Scientist: The target is a bacterial VapC toxin family PIN domain ribonuclease: MILYMDTSALVKRYFEEEMAQDTVKKCREADLMATSCVAYAEALSAIYRKAREESINSGTLSMLVDTLEAEWDGFFRIPVNDSLNSIIKTLGANYPLRGFDSIHLASALLLQSRVSEQVVFACFDEKLVSAASSEGLKIFPQH
The starting design is a 64-residue minibinder: NKFEEYLLKIAKDYFEKHKKSPPKFNEDDPGFKDLVENYKKNAEKMEKKLEKIEKKAEKEEKKE

Here is the predicted structure of the unmutated complex.
């Protein structure tokens, strides 16, 4: 299966929070990890915000950033372009999604349309998960 | 440091998966074809970054 990770799922593993180990296990099951090109900026912002809030030392912060940089090279990354915009427009009409949430869901749907393998949508946001399920994507974590 | 070992492990686990054959794609879209090619080429970049992280972690361990 292919694991599409929104930013909430991607960074879940970096912070050793609840579900972090389950998410790491799901990543090991995947043949491919995919995300949107916007996830780099989102993930980096989340890392620096966490560092400020928790006073993370410079060595640990450097390790977090280096780990993101290394994994980023290995992600299959969906760009934001005109073909994605048509999907985003439809989603906006049907669901009350934030802009970046619409990008992630549209990216996962585009990817699913281009592959025969099952795409699993990894996300920890209830509204986005609900929309993804309604669009027919398999979800991680399952309820 | 256990946290640094954890971070390195998650990145290395994915790198081993990345070295394997990628899944087959429907390659009718020329833009999607380029994404697949870039994905296949990135293994060397990822490997070099992981080596740098490993060396940094080993150096920090020896300072203690």
């Amino acid at each position: 299966m292919i694991l599409y990770m929104d930013t909430s799922a991607l960074v879940k593993r970096y912070f050793e929070e609840e579900m972090a180990q389950d998410t790491v296990k799901k990543c090991r099951e995947a043949d491919l990890m995919a995300t949107s090109c916007v996830a780099y900026a989102e993930a980096l912002s989340a890392i620096y915000r966490k560092a400020r809030e928790e006073s993370i030392n410079s060595g640990t912060l450097s390790m977090l950033v280096d780990t993101l940089e290394a994994e980023w090279d290995g992600f299959f990354r969906i760009p934001v372009n005109d073909s994605l915009n048509s999907i985003i427009k439809t989603l906006g009409a049907n669901y009350p999604l934030r802009g970046f949430d619409s990008i992630h869901l549209a990216s996962a749907l585009l990817l699913q349309s281009r592959v025969s393998e099952q795409v699993v949508f990894a996300c920890f946001d209830e509204k986005l998960v609900s929309a993804a399920s309604s669009e027919g994507l398999k979800i991680f974590p399952q309820h | 440091n256990k946290f640094e070992e954890y971070l390195l492990k998650i990145a290395k686990d994915y790198f081993e998966k990345h070295k394997k054959s990628p899944p087959k794609f429907n390659e009718d879209d020329p833009g999607f074809k380029d994404l697949v090619e870039n994905y296949k080429k990135n293994a060397e970049k990822m490997e070099k970054k992981l080596e740098k992280i490993e060396k940094k972690a080993e150096k920090e361990e020896k300072k203690e």
How does it sit?

Colleague: Its first helix lays Phe3, Leu7, Ile10 and Tyr14 along a target surface running from Leu64 to Met33. A loop and the second helix gather around the target's Phe76, and that helix continues past the target's Asp73 and Asp66. Every structure and binding effect here is computed, not measured.

Scientist: Should the mutant p.Tyr6Trp + p.Lys45Met + p.Ile53Met bind worse than the starting baseline? On the target, Tyr6 touches Arg13, Glu16 and Val24, Lys45 touches Asp73, and Ile53 meets Met63 and Asp66.

Colleague: Yes, it is predicted to bind worse. Trp6 shifts toward the target's Ala20 and Gln21, and both methionines keep the old partners. The binder's Ile10 loses the target's Val24, perhaps displaced by the larger ring, but no swap is isolated.

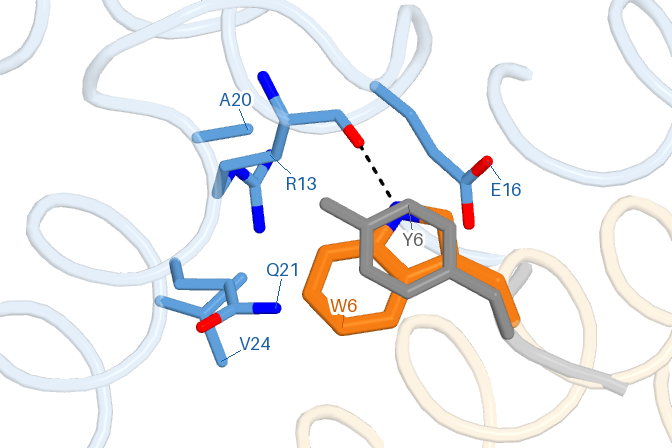
Swap p.Tyr6Trp near the target's Arg13, Ala20, Gln21 and Val24, with the old side chain gray, the new one orange and target residues blue. The close-ups each come from a single predicted structure, whose polar contacts are dashed; the text follows the consensus of the predictions, so the two can differ.

Scientist: Met46 rests against the target's Ala70 and Asp73. Should I worry about p.Met46Phe?

Colleague: Yes, binding is predicted to worsen. The ring also reaches the target's Glu71 and Gly74, so lost contact doesn't explain it.

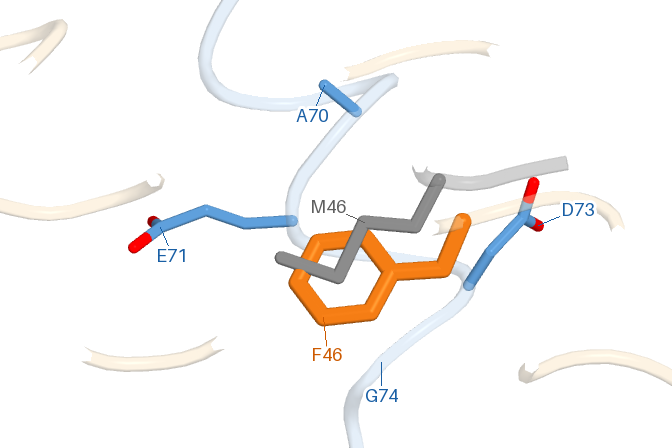
Swap p.Met46Phe beside the target's Ala70, Glu71, Asp73 and Gly74.

Scientist: How does p.Asn42Pro look? Asn42 hydrogen-bonds to the backbone of the target's Asp73.

Colleague: Poor; modelled binding deteriorates. Proline only grazes the target's Asp73 and Gly74. It cannot donate that hydrogen bond and probably strains the helix.

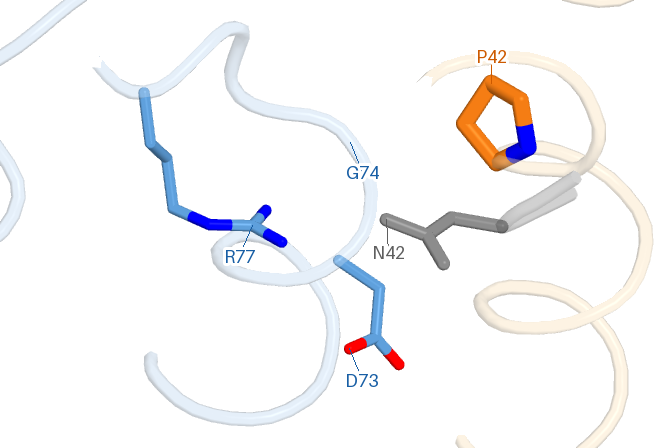
Swap p.Asn42Pro near the target's Asp73, Gly74 and Arg77.

Scientist: Asn26, in the loop, just brushes the target's Arg114. Is p.Asn26Asp worse than the baseline?

Colleague: No, the predictions are comparable. Asp26 hydrogen-bonds to that arginine backbone to backbone, which needs no particular side chain. The baseline stays.

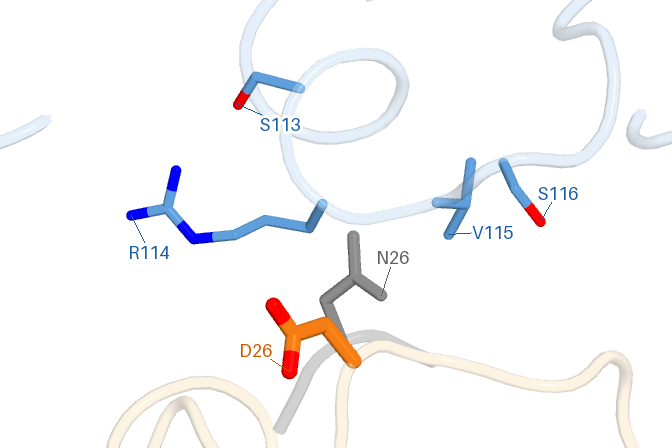
Swap p.Asn26Asp beside the target's Ser113 to Ser116.

Scientist: His18 touches the target's Gly74, and Ile53 its Met63 and Asp66. Would p.His18Tyr + p.Ile53Arg weaken binding?

Colleague: Yes, it is expected to. Tyr18 finds no lasting partner. Arg53 forms a salt bridge with the target's Asp66 but gives up Met63. That lost hydrophobic contact may matter, though either swap could be responsible.

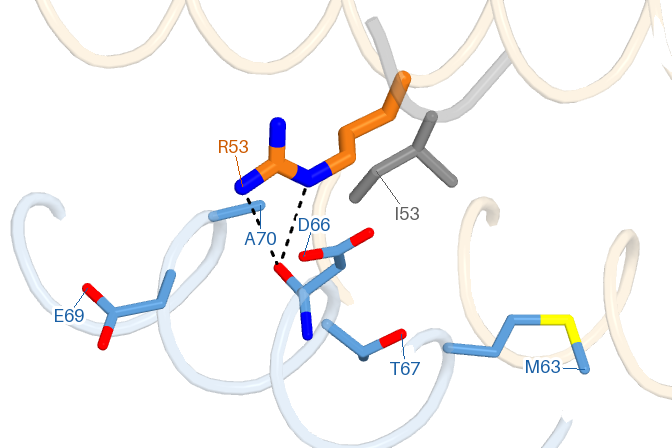
Swap p.Ile53Arg near the target's Met63, Asp66 and Thr67.

Scientist: Could p.His18Ser + p.Tyr39Phe + p.Leu50Val wreck binding? His18 meets the target's Gly74, Tyr39 its Leu32 and Gly74 to Phe76, and Leu50 its Ala70.

Colleague: Binding is predicted to worsen. Phe39 keeps the same neighbors, while Ser18 and Val50 seem too short to reach the target. I can't divide the blame among them.

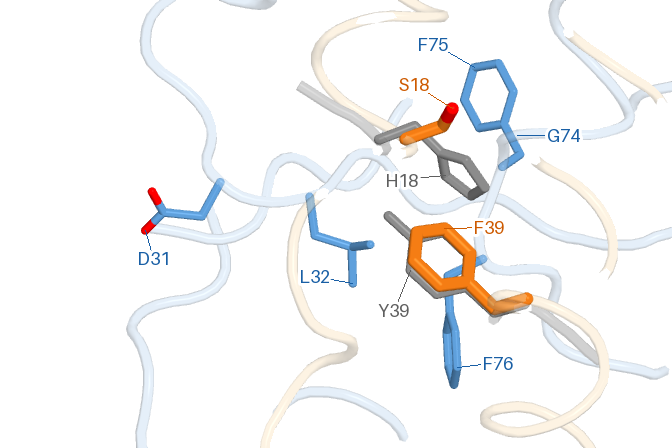
Swaps p.Tyr39Phe and p.His18Ser near the target's Leu32, Gly74, Phe75 and Phe76.

Scientist: How about p.Asn26Asp + p.Asp29Tyr? Asn26 skims the target's Arg114, and Asp29 forms a salt bridge with it.

Colleague: Unremarkable, with predicted binding about unchanged, so neither is kept. Asp26 has no stable contact, and Tyr29 leans on the target's Val115. The bridge appears dispensable.

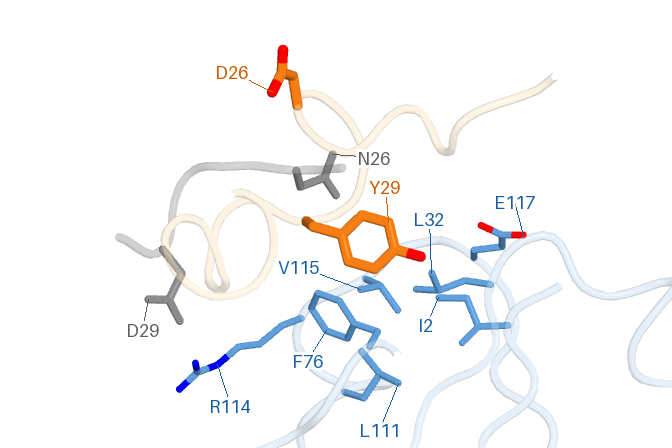
Swaps p.Asp29Tyr and p.Asn26Asp near the target's Arg114 and Val115, with the old binder laid onto the new pose.

Scientist: Leu7 nestles among the target's Tyr14, Met63, Leu64 and Thr67. Is p.Leu7Tyr worse?

Colleague: Yes, predicted binding falls. Tyr7 loses the target's Met63 while keeping the others. This largely hydrophobic site probably fits leucine better than a long, rigid ring with a polar tip.

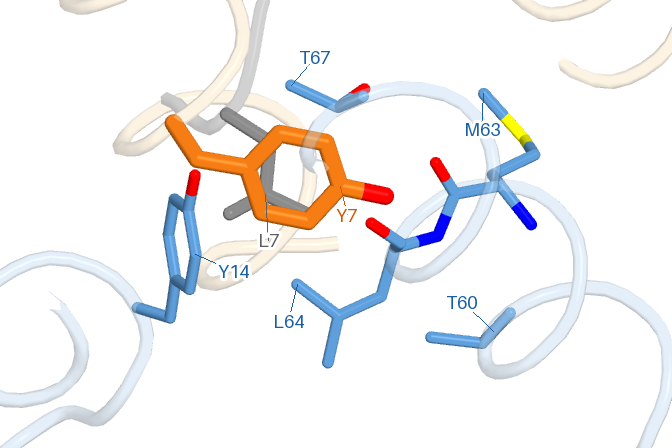
Swap p.Leu7Tyr among the target's Tyr14, Met63, Leu64 and Thr67.

Scientist: Should p.Phe3Met + p.Leu7Arg + p.Lys49Tyr bind worse than the baseline? Leu7 fills that site, Phe3 touches the target's Glu16, Thr60 and Leu64, and Lys49 bridges to its Glu69 and Asp73.

Colleague: Yes, far worse in the prediction, with no reliable placement of the binder. Burying a charge at position 7 is a plausible cause, but an aromatic contact and the lysine's salt bridges are removed too.

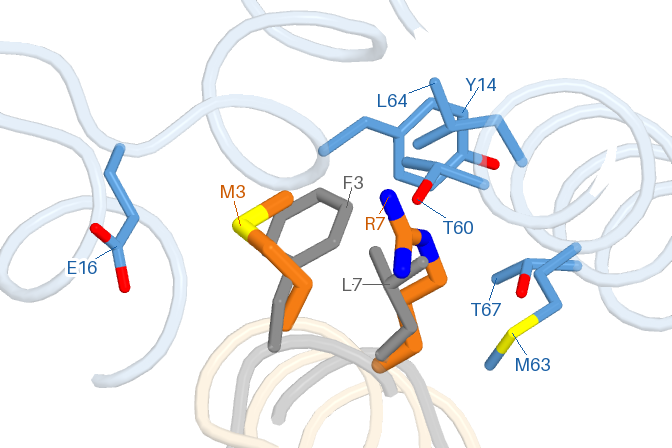
Swaps p.Leu7Arg and p.Phe3Met near the target's Tyr14, Thr60, Met63 and Leu64.

Scientist: Should I fear p.Leu8Ala + p.Lys9His + p.Lys49Ile? Leu8 grazes the target's Met63, Lys9 sits near the like-charged Arg28, and Lys49 pairs with Glu69 and Asp73.

Colleague: Yes, predicted binding drops sharply, and the pose is uncertain. Isoleucine cannot pair with those acids. Both mutants lacking Lys49 fare badly, which suggests it matters, although neither changes it alone.

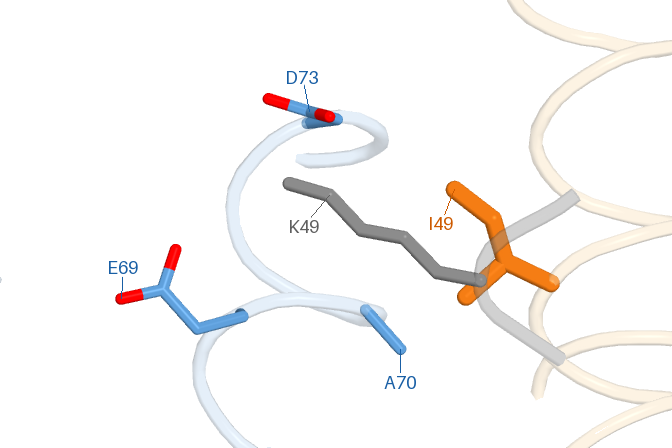
Swap p.Lys49Ile beside the target's Glu69, Ala70 and Asp73.

Scientist: How does p.Leu7Asn + p.Phe32His look? Leu7 lies by the target's Met63 and Leu64, and Phe32 against its Phe76, Leu111 and Arg114.

Colleague: Very poor; modelled binding deteriorates greatly, leaving no trustworthy pose. Both swaps put polar groups into hydrophobic sites, and either might be enough.

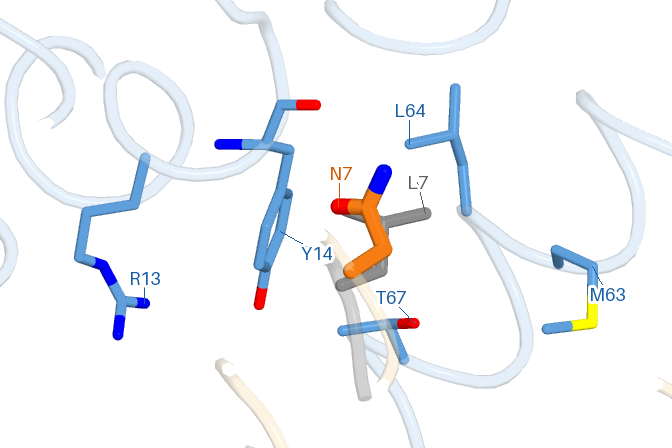
Swap p.Leu7Asn near the target's Tyr14, Met63, Leu64 and Thr67.

Scientist: The binder's Tyr14 touches the target's Met33 and hydrogen-bonds to the Gly74 backbone. Is p.Tyr14His worse?

Colleague: No, it is predicted to be far better, and it becomes the baseline. His14 keeps those contacts, adds the target's Phe75 and hydrogen-bonds to Glu71. The smaller ring, with its two nitrogens, seems suited to serving both polar partners. The binder's Lys17 also gains contact with the target's Met33.

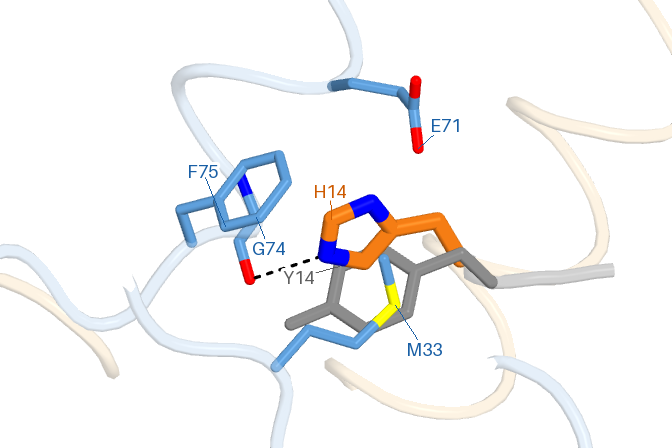
Swap p.Tyr14His among the target's Met33, Glu71, Gly74 and Phe75.

Scientist: With His14 in place, would p.Asp29Gly bind worse? Asp29 still pairs with the target's Arg114.

Colleague: No, it should bind about the same as the baseline, by prediction, and isn't kept. Glycine hardly reaches the arginine, again suggesting that the bridge adds little.

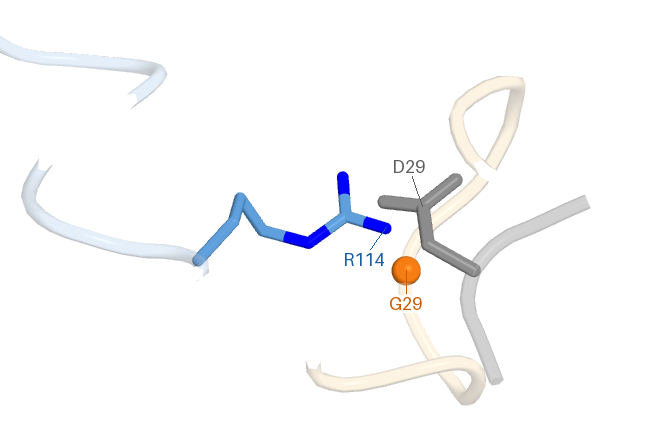
Swap p.Asp29Gly beside the target's Arg114.

Scientist: Might p.Glu4Phe + p.Met46Phe do damage? Glu4 touches the target's Met63, and Met46 now meets its Ala70, Asp73 and Gly74.

Colleague: No, the pair is predicted to enhance binding, and both join the baseline. Phe4 covers the target's Thr60 and Met63, plausibly extending the hydrophobic patch, and Phe46 adds Glu71. Since p.Met46Phe alone was unfavorable earlier, either Phe4 outweighs it or His14 changes how it fits.

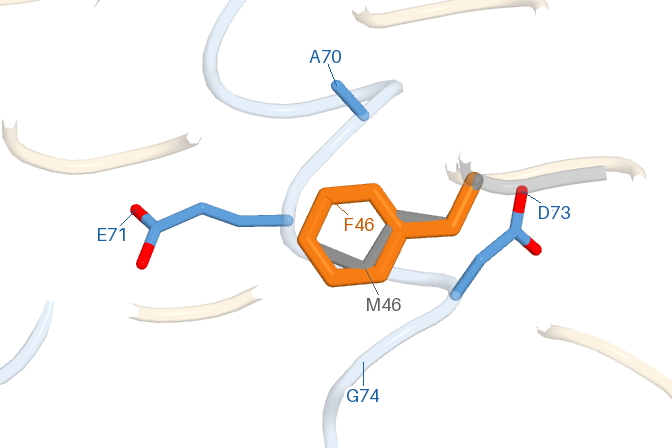
Swap p.Met46Phe against the target's Ala70, Glu71, Asp73 and Gly74.

Scientist: How does p.Lys17Ile + p.Gly31Glu + p.Ala57Val look? Lys17 hydrogen-bonds to the target's backbone at Cys27, Arg28 and Ala30, and touches Asp31 and Met33. The other two have no regular partners.

Colleague: Promising: computed binding improves, and all three are carried forward. Ile17 trades those bonds for a nonpolar fit along the target's Ala30 to Met33, while the binder's Lys20 takes up the Ala30 backbone and pairs with Asp31. Glu31 hydrogen-bonds to the target's Asn81 and Ser83, and Val57 grazes Met63. The credit can't be split.

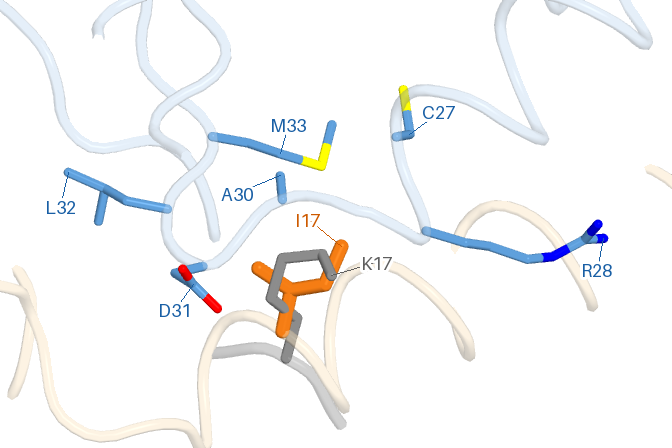
Swap p.Lys17Ile near the target's Cys27, Arg28 and Ala30 to Met33.

Scientist: Is p.Asp29Tyr worse than this baseline? Asp29 retains its bridge to the target's Arg114.

Colleague: No, they are predicted to be comparable, so Asp29 stays. Tyr29 lies against the arginine, and the binder's Glu31 takes over the bridge while releasing the target's Asn81, which may even things out.

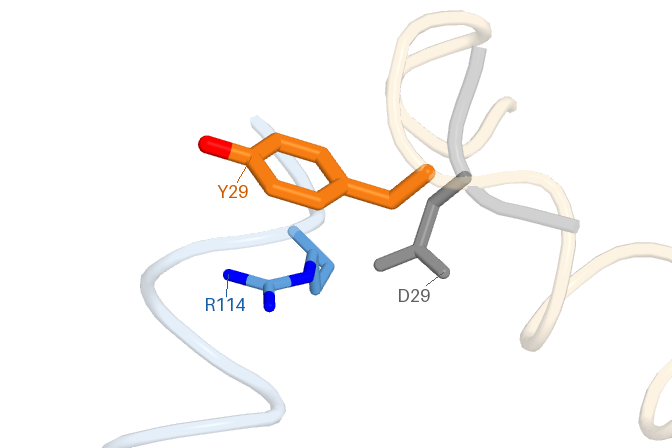
Swap p.Asp29Tyr beside the target's Arg114.

Scientist: Should p.Phe25Met + p.Asn38Glu + p.Lys45Arg bind worse? Phe25 touches the target's Phe76, Leu111 and Val115, Asn38 is free, and Lys45 meets its Asp73.

Colleague: No, expected binding is about the same, and the baseline stands. Met25 loses the target's Leu111. Glu38 pairs with its Arg77, and Arg45 with Asp73, though Arg45 also nears Arg77's positive charge. Gains and losses may cancel.

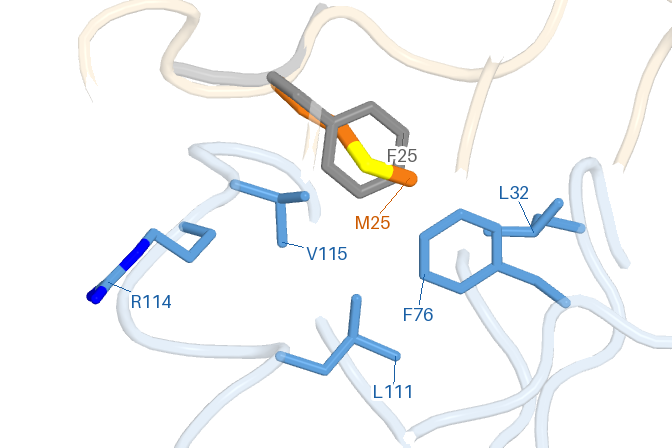
Swap p.Phe25Met near the target's Phe76, Leu111 and Val115.

Scientist: His18 still touches the target's Gly74. Is p.His18Ser alone a concern?

Colleague: No, it seems to leave predicted binding alone, and isn't kept. Serine scarcely reaches the glycine, so that contact appears minor here. This hints that the other swaps caused the earlier p.His18Ser mutant's decline, though the baseline has since changed.

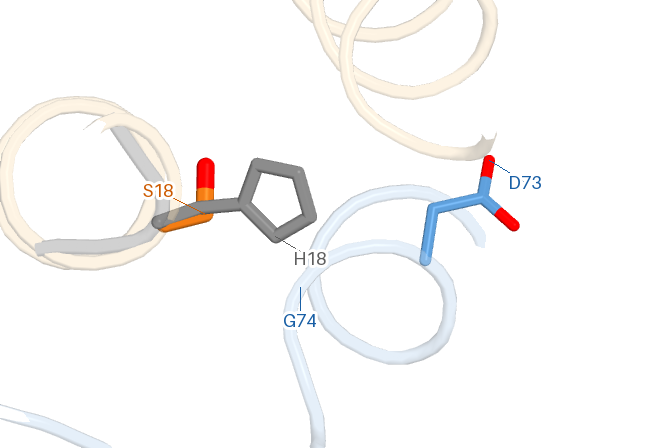
Swap p.His18Ser near the target's Asp73 and Gly74.

Scientist: How does p.Phe15Tyr + p.Lys33Pro + p.Glu44Lys look? None of those residues holds a contact with the target.

Colleague: Unremarkable, with modelled binding about level. The replacements stay clear of the target too, which probably explains it. The baseline is unchanged.

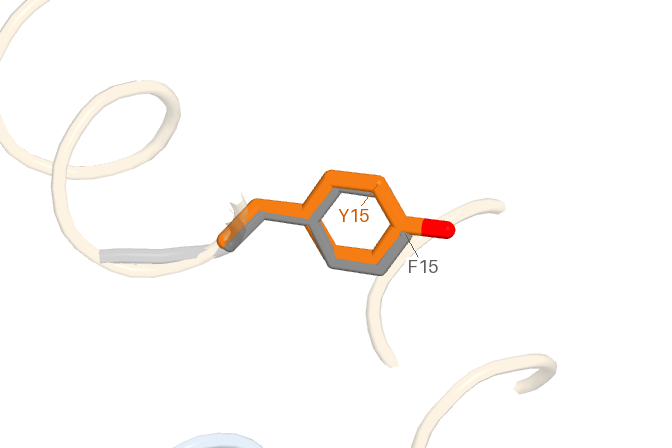
Swap p.Phe15Tyr, with no target residue close enough to be drawn.

Scientist: Which design is best overall?

Colleague: The one carrying p.Glu4Phe + p.Tyr14His + p.Lys17Ile + p.Gly31Glu + p.Met46Phe + p.Ala57Val. It is predicted to bind far better than the start, with a confidently modelled interface: NKFFEYLLKIAKDHFEIHKKSPPKFNEDDPEFKDLVENYKKNAEKFEKKLEKIEKKVEKEEKKE

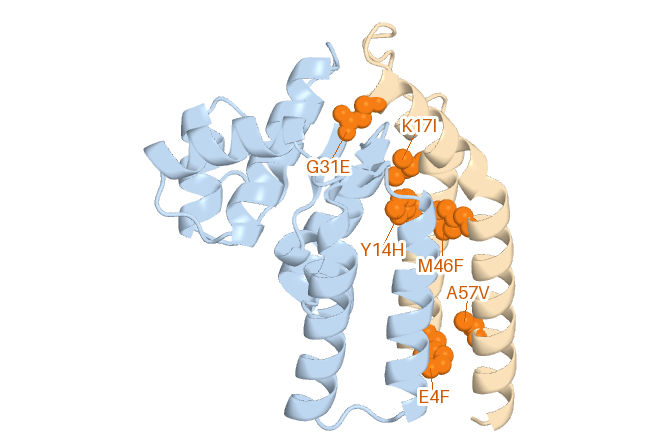
The final complex, with the target pale blue, the binder pale orange and side chains that differ from the start as orange spheres.

Scientist: What does this target want from a binder?

Colleague: The predictions most clearly favor histidine at binder position 14, hydrogen-bonding to the target's Glu71 and Gly74 backbone. They also favor leucine at 7, flanked by Phe3 and Phe4, over the target's patch around Met63 and Leu64. The binder's Phe25, Phe32 and Tyr39 surround the target's Phe76, while Lys49 faces its acidic stretch around Asp73. Phe4, Ile17, Glu31, Phe46 and Val57 have support only in combination, and positions 18, 26 and 29 look tolerant.

The predictions argue against a bulky ring at 7 and proline at 42. With less certainty, they also disfavor polar residues at 7 or 32 and losing the positive charge at 49. Extra contacts or salt bridges do not by themselves ensure better predicted binding.